A binder for the histidinol-phosphatase of Eubacteriales had to satisfy a chemically mixed site. Aromatic rings lay among acidic, basic and small polar residues, many of them on loops, so any attempt to bury greasy surface also had to accommodate groups that would otherwise hydrogen-bond with water.

Target sequence: MILADTHTHTAFSTDSTSSPRSQIRQAIRLGLQDFYITDHYDMDFPGEEPSFVFDIPEYFRTLEALKEEYRGQICLHIGIELGLQPHLGKRPEELTASWPFEFVIGSTHVVDQMDPYFPVYWDGKTEQQGLHRYFEDMLENIRSFDCFDSCGHLDYIVRYLPSGRKVNLFAEFGDIIDEILRTLIDRDIALECNTAGFKYGLGHPNPHEDVLIRYRELGGELLTIGSDGHAPEHLAYDFSLLPELLKKLGYRYYTIYKDRRPVFLNLNE

Starting binder, a 76-residue minibinder: MAFIRVKAPDGSPVVLPLGPNNPEKEALTPEQIQSLKEVLERKPDRYRRILERLRDDDKEWLKRKGIDVDEILRRR

Structure prediction before any mutation:
């Protein structure tokens, strides 16, 4: 049984209206033991609006008070989801060094300083080229930044393909995905199993099961599990499917983080 | 991502884009859609840049919900 959700959002994220308290109360109702709030912090998000950053002192003030208020009912962990871009230099590391986040997700949401939701990202390139650029920026982020613990939803970009076609990740991008996975393993960065893929109707988590299998084949052991829940009804989304699925794929453990250090939890508990 | 948020009337923000198969998009109530329509029609200049950049499938989805983005963009 999975008793931790390591990827969730509150109204500190531009794309959520859910108060931290409402998310915490739902996490308690679901029987979660460890609950991570990991709101968006996307430095230099393209366009003037919306911004995907929040007031970090207020974030800690609010969540530390809630952590104390709910002590004994659930363990609240204060984390962050960083939107990484290769050009950011030292800013992400400076941020995580300045504030005591317990867990840091590193995600690639923006490619070539563009959001792939918008058609302009795909103009002048094929879908194959646009997908490849995403994985190239992701690899550069993983190589450039030593400030995050888990690589968020590795195949995120497939949600925004103009054609909506299904992508065979290893047939089309196997070499660069292997390099990403090997780099994660060499750097002791976790791979996230993100259940939003089920919620988006993909029929699989993010990343696809083939990537989860390959990570294990390459010797990857650090696996975090997150719903990407932006509302109470989406917390721990389809987590009931994961113990059997992940054991079938060769996993015995999943990982949570306490003060930036991994703790292995058994999938059978 | 692919945004969302909503809320209005007047406890703004609103936000947008939407996204294919986005569960937050599919969960919008008729009241929320009506509120969104009213904000976009009343403040087209505030949202013009984002509305001009929407994916075609989201423009079509909005139109099926009674929000004609192309009409809104033509207003003065």
């Amino acid at each position: 049984m999975i008793l931790a959700d390591t990827h969730t959002h509150t109204a500190f994220s531009t794309d959520s209206t859910s108060s931290p308290r409402s998310q915490i109360r739902q996490a308690i109702r679901l029987g979660l033991q460890d609950f991570y709030i990991t709101d968006h912090y996307d430095m230099d998000f393209p366009g003037e609006e919306p911004s995907f950053v929040f007031d970090i002192p207020e974030y800690f003030r609010t969540l530390e008070a809630l952590k104390e208020e709910y002590r004994g009912q659930i363990c609240l962990h204060i984390g962050i989801e960083l939107g990484l871009q290769p050009h950011l230099g030292k800013r992400p590391e400076e941020l995580t060094a300045s504030w005591p986040f317990e867990f840091v997700i590193g995600s690639t949401h923006v490619v070539d300083q563009m959001d792939p939701y918008f058609p302009v990202y795909w103009d002048g390139k094929t879908e194959q080229q646009g997908l490849h650029r995403y994985f190239e920026d992701m690899l550069e982020n993983i190589r450039s930044f030593d400030c995050f613990d888990s690589c968020g939803h590795l195949d995120y970009i497939v949600r925004y393909l103009p054609s909506g076609r299904k992508v065979n990740l290893f047939a089309e991008f196997g070499d660069i995905i292997d390099e990403i996975l090997r780099t994660l393993i060499d750097r002791d960065i976790a791979l996230e199993c993100n259940t939003a893929g089920f919620k988006y109707g993909l029929g699989h988590p993010n990343p696809h099961e083939d990537v989860l299998i390959r990570y294990r084949e390459l010797g990857g052991e650090l696996l975090t599990i997150g719903s990407d829940g932006h509302a109470p009804e989406h917390l721990a989304y389809d987590f009931s499917l994961l113990p059997e699925l992940l054991k079938k794929l060769g996993y015995r453990y999943y990982t949570i983080y306490k003060d930036r250090r991994p703790v292995f939890l058994n999938l059978n508990e | 991502m692919a945004f969302i948020r909503v809320k209005a009337p007047d406890g703004s923000p609103v936000v947008l884009p939407l996204g294919p198969n986005n569960p937050e998009k599919e969960a919008l109530t008729p009241e929320q859609i009506q509120s969104l329509k009213e904000v976009l029609e009343r403040k087209p200049d505030r949202y013009r840049r984002i509305l001009e950049r929407l994916r075609d499938d989201d423009k079509e989805w909005l139109k099926r919900k009674g929000i004609d983005v192309d009409e809104i963009l033509r207003r003065r």

All structures and binding outcomes here were predictions, with no experimental affinity data behind them. Each round edited the baseline, meaning the best design so far, and was compared with it.

## Round 1: N21→G

With N21→G, the predicted interface was about as good as the baseline's, and the edit was not kept. This binder loop position only grazed the target's K199 and Y200, whether as asparagine or glycine. The amide side chain apparently contributed little.

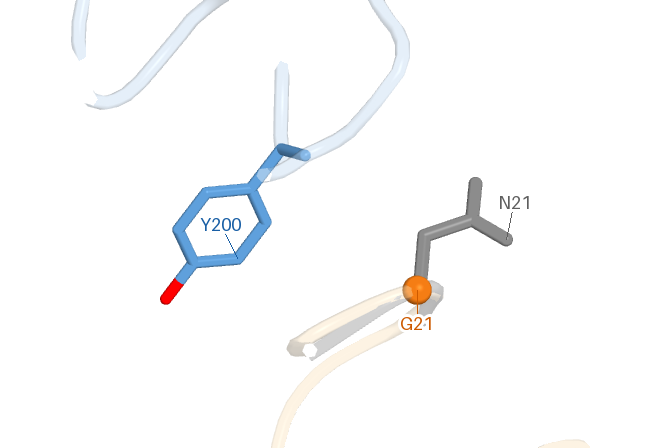
Binder edit N21→G near target Y200, with the old side chain in gray, the new residue in orange and the target in blue. In every panel, a dashed line is a polar contact in that particular model; the text counts only contacts that most of the models share.

## Round 2: R5→L + N21→Y

Swapping in R5→L + N21→Y left a far weaker predicted binder, and both edits were dropped. From the binder's first strand, R5 had hydrogen-bonded to the backbone of target S13, T14 and S16 and rested against T17. Leucine, whose side chain has no donors, merely brushed T17. Binder Y21 stayed as peripheral as asparagine had been. The lost hydrogen bonds were the likelier cause, although the edits were not separated.

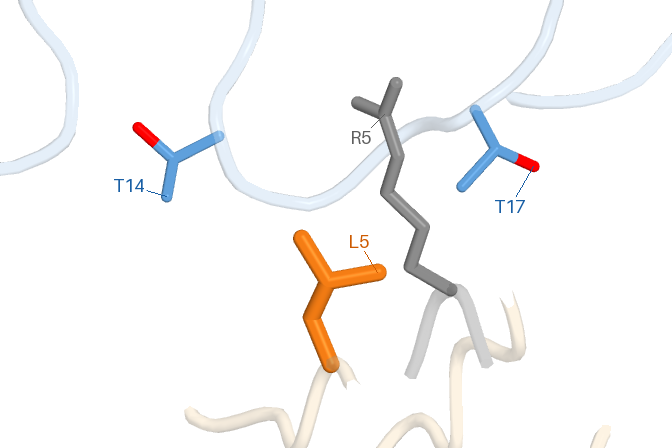
Binder edit R5→L near target T14 and T17, with the old binder laid onto the new pose.

## Round 3: E24→Y

E24→Y made no real difference to predicted binding, so the baseline stood. In the binder's first helix, glutamate had hydrogen-bonded to target H234. Tyrosine lay against target K199, H230, A231 and H234, and hydrogen-bonded to K199 and the backbone of D228 and H230. Meanwhile binder M1 and A2 lost their hold on target Y160 and found other partners. Richer local contacts brought no net gain.

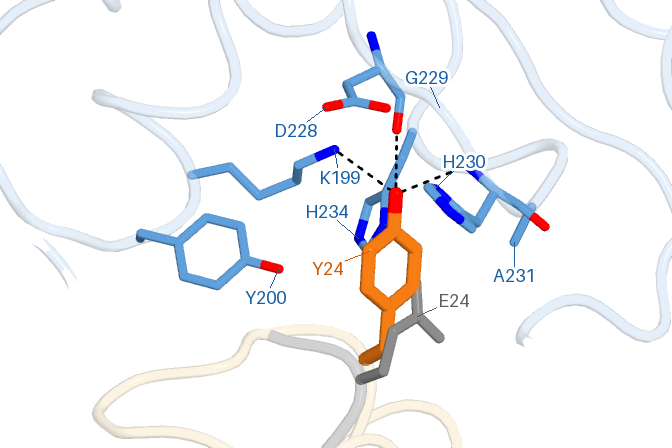
Binder edit E24→Y among target K199, Y200, D228, H230 and H234.

## Round 4: L54→M

For L54→M, the prediction was improved binding, and this variant became the baseline. Leucine in this binder loop had packed against target Y117, whereas methionine only skimmed Y117, F118 and P119. Binder R5 also lost its hydrogen bond to the backbone of target S16. An unbranched, flexible side chain may have fitted more easily, but the contacts did not explain the gain.

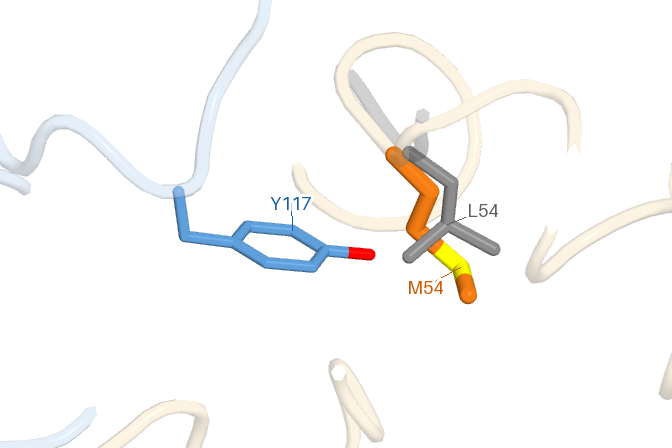
Binder edit L54→M beside target Y117.

## Round 5: R55→L

The R55→L variant's predicted affinity fell sharply, and it was discarded. Leucine preserved this binder loop residue's backbone hydrogen bond to target Y117 and its packing on Y117 and P119. It could not reproduce arginine's hydrogen bond to the backbone of target Y160. A new salt bridge between binder E24 and target K199 did not compensate. This suggested that position 55 needed a long side chain ending in a donor.

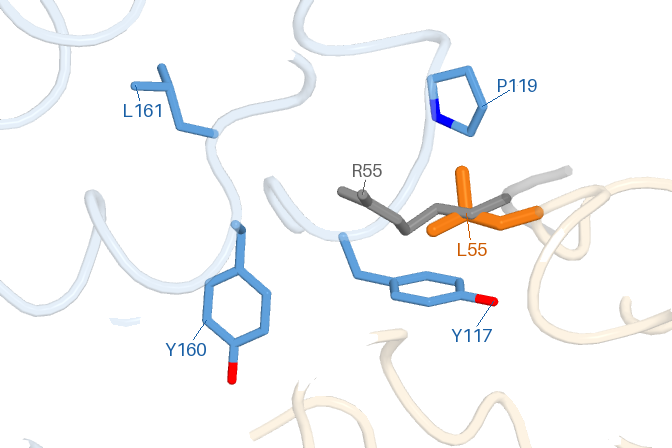
Binder edit R55→L among target Y117, P119, Y160 and L161.

## Round 6: V6→P + R53→K

Against the baseline, V6→P + R53→K lost heavily on predicted affinity and was set aside. Lysine in the binder's third helix leaned on target F118 as arginine had, and binder position 6 had no steady target contact in either form. Proline lacks a backbone NH and may have disturbed the first strand, consistent with the rearranged contacts of binder residues 1 to 3. Neither edit was tested alone, however.

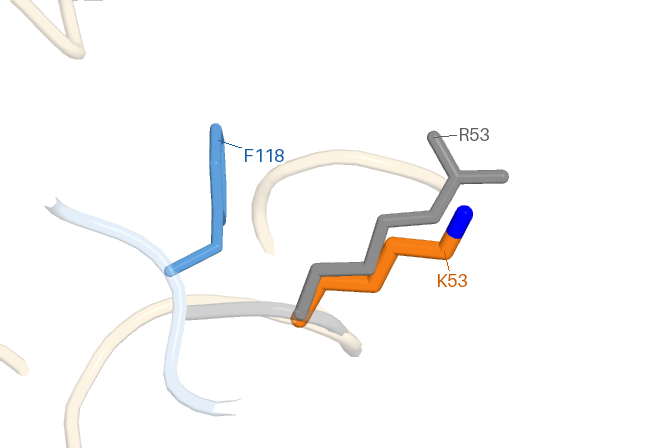
Binder edit R53→K beside target F118.

## Round 7: A2→V

With A2→V, the predicted interface was poorer, so alanine stayed. Valine in the binder's N-terminal loop retained the contact with target Y160 and added one with Y200, but neighboring binder F3 came away from target F118. The branched side chain may have been too bulky for this segment to settle as before.

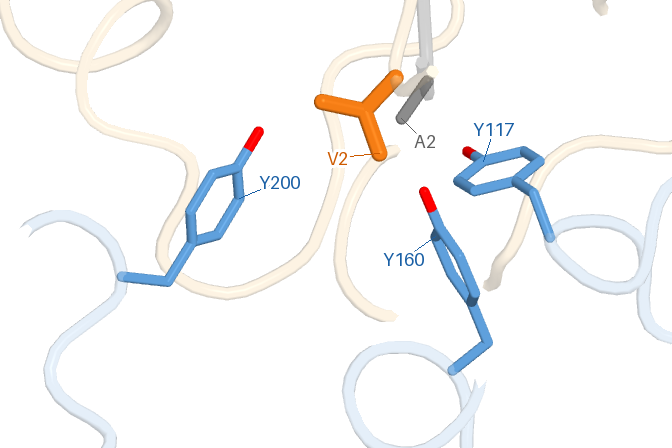
Binder edit A2→V among target Y117, Y160 and Y200.

## Round 8: R53→M

Swapping in R53→M left an equally good predicted binder, and the baseline was unchanged. Methionine took over arginine's packing against target F118, with no contacts gained or lost elsewhere. The positive charge on this binder helix position therefore seemed dispensable.

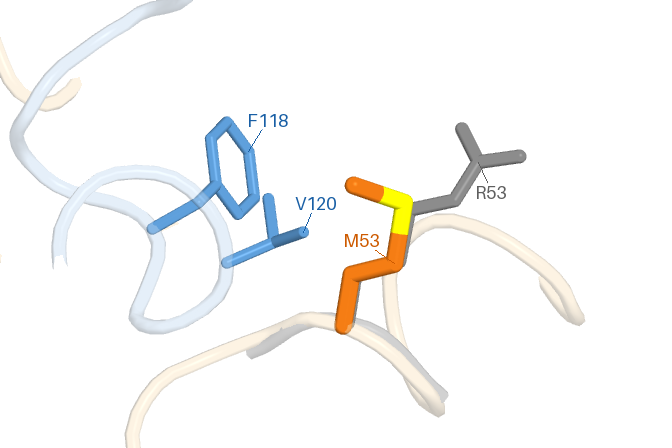
Binder edit R53→M near target F118 and V120.

## Round 9: R5→Y + R46→L

R5→Y + R46→L made the design bind less well in the prediction, and neither was retained. In this baseline, binder R5 hydrogen-bonded to the backbone of target A11 and S13 and packed on T17, while tyrosine managed only a glancing contact with T17. In the binder's third helix, leucine gave up the salt bridge between R46 and target E49. Either polar loss could have accounted for the decline.

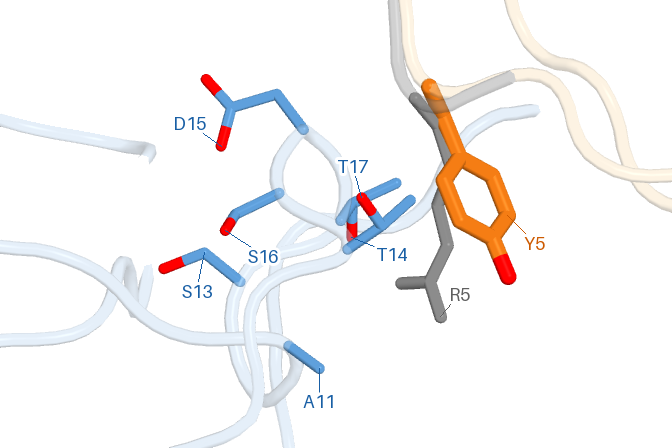
Binder edit R5→Y beside target A11 and the stretch from S13 to T17.

## Round 10: R53→L

For R53→L, the prediction was essentially unaltered binding, and the edit was not adopted. Leucine also rested on target F118, while binder M54 gained contact with target Y117 and binder R5 regained its bond to the S16 backbone. Arginine, methionine and leucine all offer an aliphatic surface, which was probably enough for the phenyl ring.

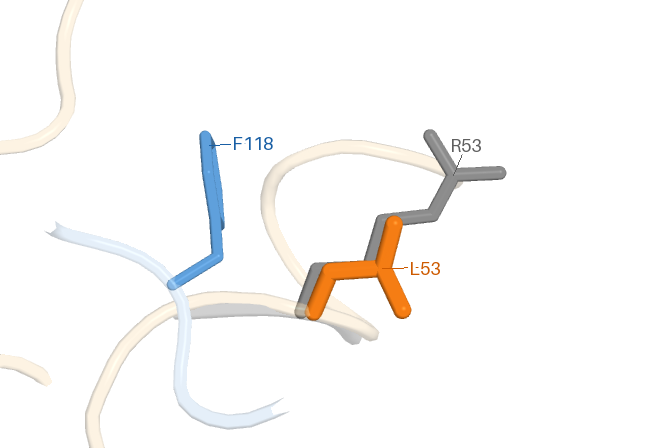
Binder edit R53→L beside target F118.

## Round 11: M1→N + R5→S

The M1→N + R5→S variant's predicted affinity decreased, and the baseline remained. The binder's terminal methionine had nestled among target H40, D42, F45, F52 and H109. The shorter, polar asparagine kept only F52, alongside a backbone hydrogen bond to target Y156. Serine at binder position 5 made no steady target contact. Both nonpolar packing and hydrogen bonds were lost, so their costs could not be separated.

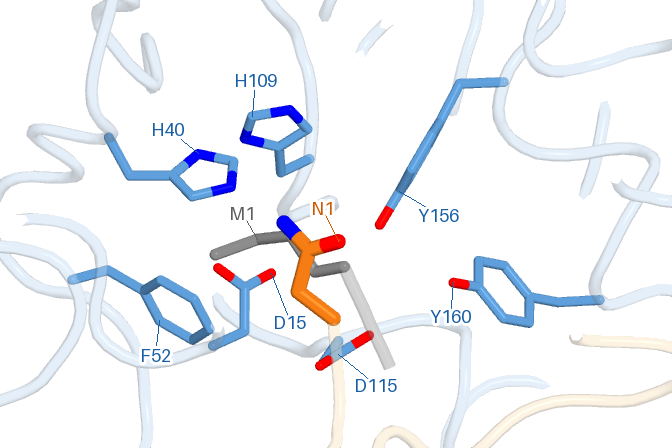
Binder edit M1→N among target H40, F52, H109, Y156 and Y160.

## Round 12: P20→L

Against the baseline, P20→L lost on predicted affinity and was dropped. Proline in this binder loop had sat against target Y160, whereas leucine left that ring and just reached G164. Proline both restrains a backbone and stacks well on aromatic side chains, and leucine probably sacrificed some of each benefit.

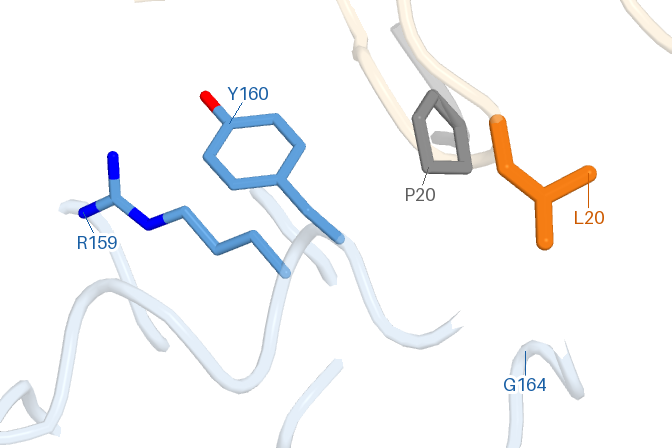
Binder edit P20→L near target R159, Y160 and G164.

## Round 13: G19→K + R46→F

With G19→K + R46→F, the predicted interface was worse, and the pair was discarded. Binder G19, in a loop, had scarcely touched target Y117, and lysine there formed a salt bridge with target D15. Phenylalanine at binder position 46 gave up the bridge to target E49 and found no steady partner. The exchange of ion pairs may have been unfavorable, or the loop may have needed glycine's conformational freedom.

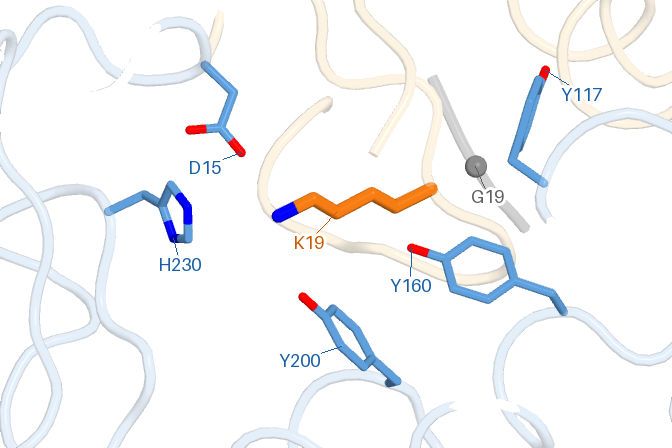
Binder edit G19→K among target D15, Y117, Y160, Y200 and H230.

## Round 14: E24→Y

Swapping in E24→Y, now alongside M54, left a stronger predicted binder, which became the baseline. Tyrosine replaced the hydrogen bond to target H234 with one to the H230 backbone and lay against H230, A231 and H234. Binder M1 gained a backbone hydrogen bond to target D115, and binder A2 moved from target Y160 to Y117 and F118. The same edit had tied in round 3 with broadly similar contacts, so its value seemed to depend on the surrounding design.

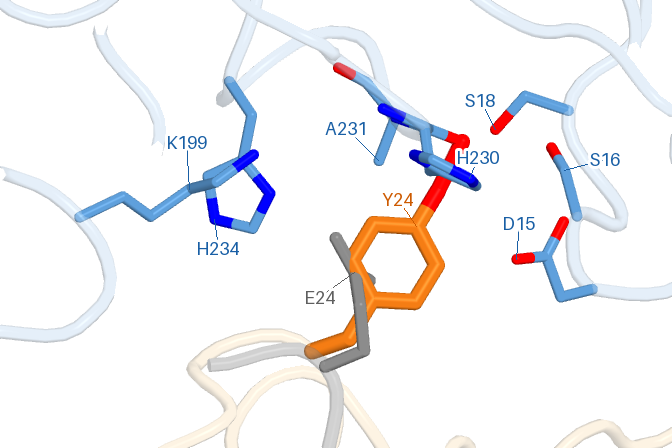
Binder edit E24→Y near target K199, H230, A231 and H234.

## Round 15: F3→V + K43→H

F3→V + K43→H made the design bind better in the prediction, and both were carried forward. In the binder's first strand, F3 had packed on target T14 and F52. Valine kept F52 and exchanged T14 for D15, while binder A2 gained a backbone hydrogen bond to target D115. Binder loop position 43 had no steady target contact before or after. A smaller, strand-favoring residue may have seated the N-terminus better, but neither edit could be credited alone.

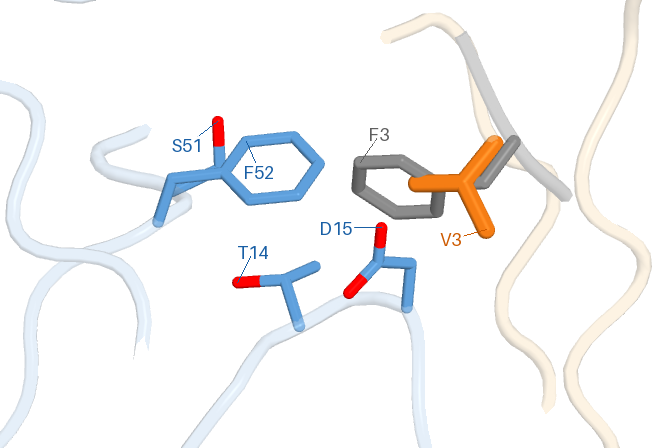
Binder edit F3→V among target T14, D15, S51 and F52.

## Round 16: L18→V

For L18→V, the prediction was severely impaired binding, so leucine stayed. Both side chains packed against target Y117 from this binder loop, and the losses appeared elsewhere. Binder N22 lost its hydrogen bond to target Y200, binder Y24 lost its bond to the target's D228 backbone, and binder I50 left target F118. The shorter, beta-branched valine may have shifted the loop and the segments it supported.

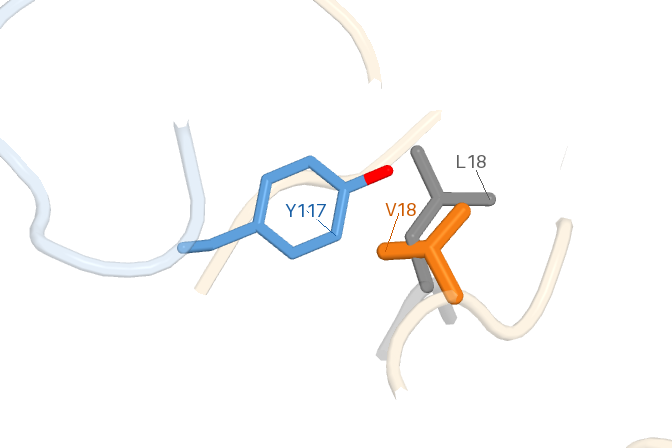
Binder edit L18→V beside target Y117.

## Round 17: Y24→S

The Y24→S variant's predicted affinity was roughly maintained, and the baseline kept its tyrosine. Serine on the binder's first helix only brushed target H234, giving up the packing on H230 and the hydrogen bonds to K199 and the backbone of D228 and H230. These contacts did not explain a tie. Removing glutamate may have mattered more in round 14 than adding a ring, although its removal had brought no gain in round 3.

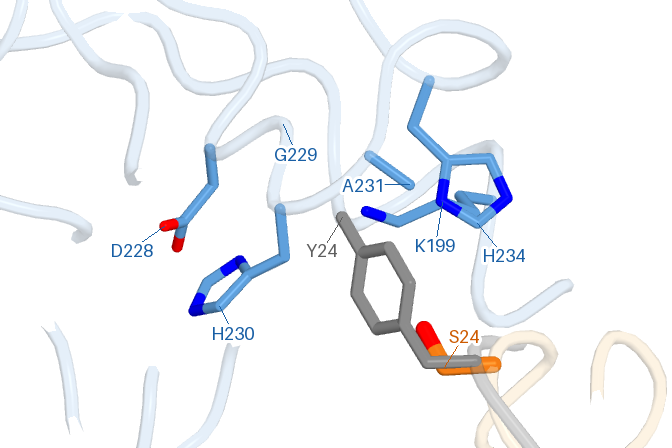
Binder edit Y24→S near target K199, D228, H230 and H234.

## What the target asked of a binder

The best design came from round 15 and carried F3→V + E24→Y + K43→H + L54→M. It was predicted to bind far better than the starting binder, with a confidently modelled interface.

Final binder: MAVIRVKAPDGSPVVLPLGPNNPYKEALTPEQIQSLKEVLERHPDRYRRILERMRDDDKEWLKRKGIDVDEILRRR

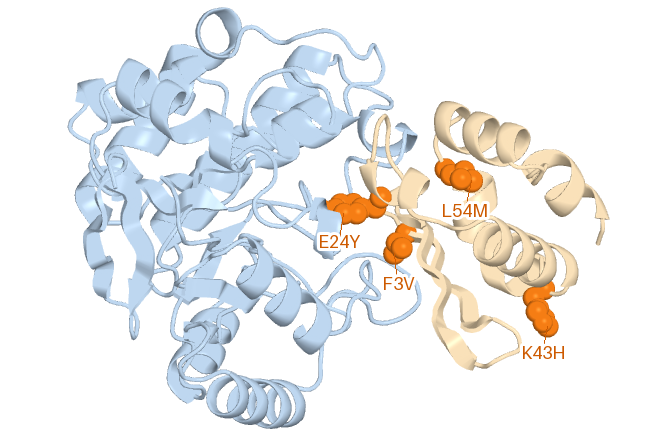
The whole final complex, with the target in pale blue, the binder in pale orange and side chains that differ from the start as orange spheres.

The predictions favored close packing on the target's aromatic residues, combined with long polar side chains that reached its backbone. Among single edits, the clearest needs were arginine at binder position 55, donating to the backbone of target Y160, and leucine at 18, against target Y117. Binder P20 on target Y160 and the small A2 were also preferred to their replacements. Paired edits gave less direct support for binder R5 beside the target loop around T14, M1 among target H40, F45, F52 and H109, and R46, which had reached target E49 in an earlier baseline. Binder N22, P23 and D58 contacted target Y200, K199 and Y117, respectively, but were never varied.

The predictions also favored methionine at binder position 54 and, as a pair, valine at 3 and histidine at 43. Position 53 accepted arginine, methionine or leucine against target F118, position 24 did about as well with serine as with tyrosine, and position 21 tolerated glycine. They argued against replacing the backbone-binding arginines with side chains unable to make those bonds, against valine at 2 or 18 and, tentatively, against proline in the first strand. Additional contacts alone did not reliably improve predicted binding.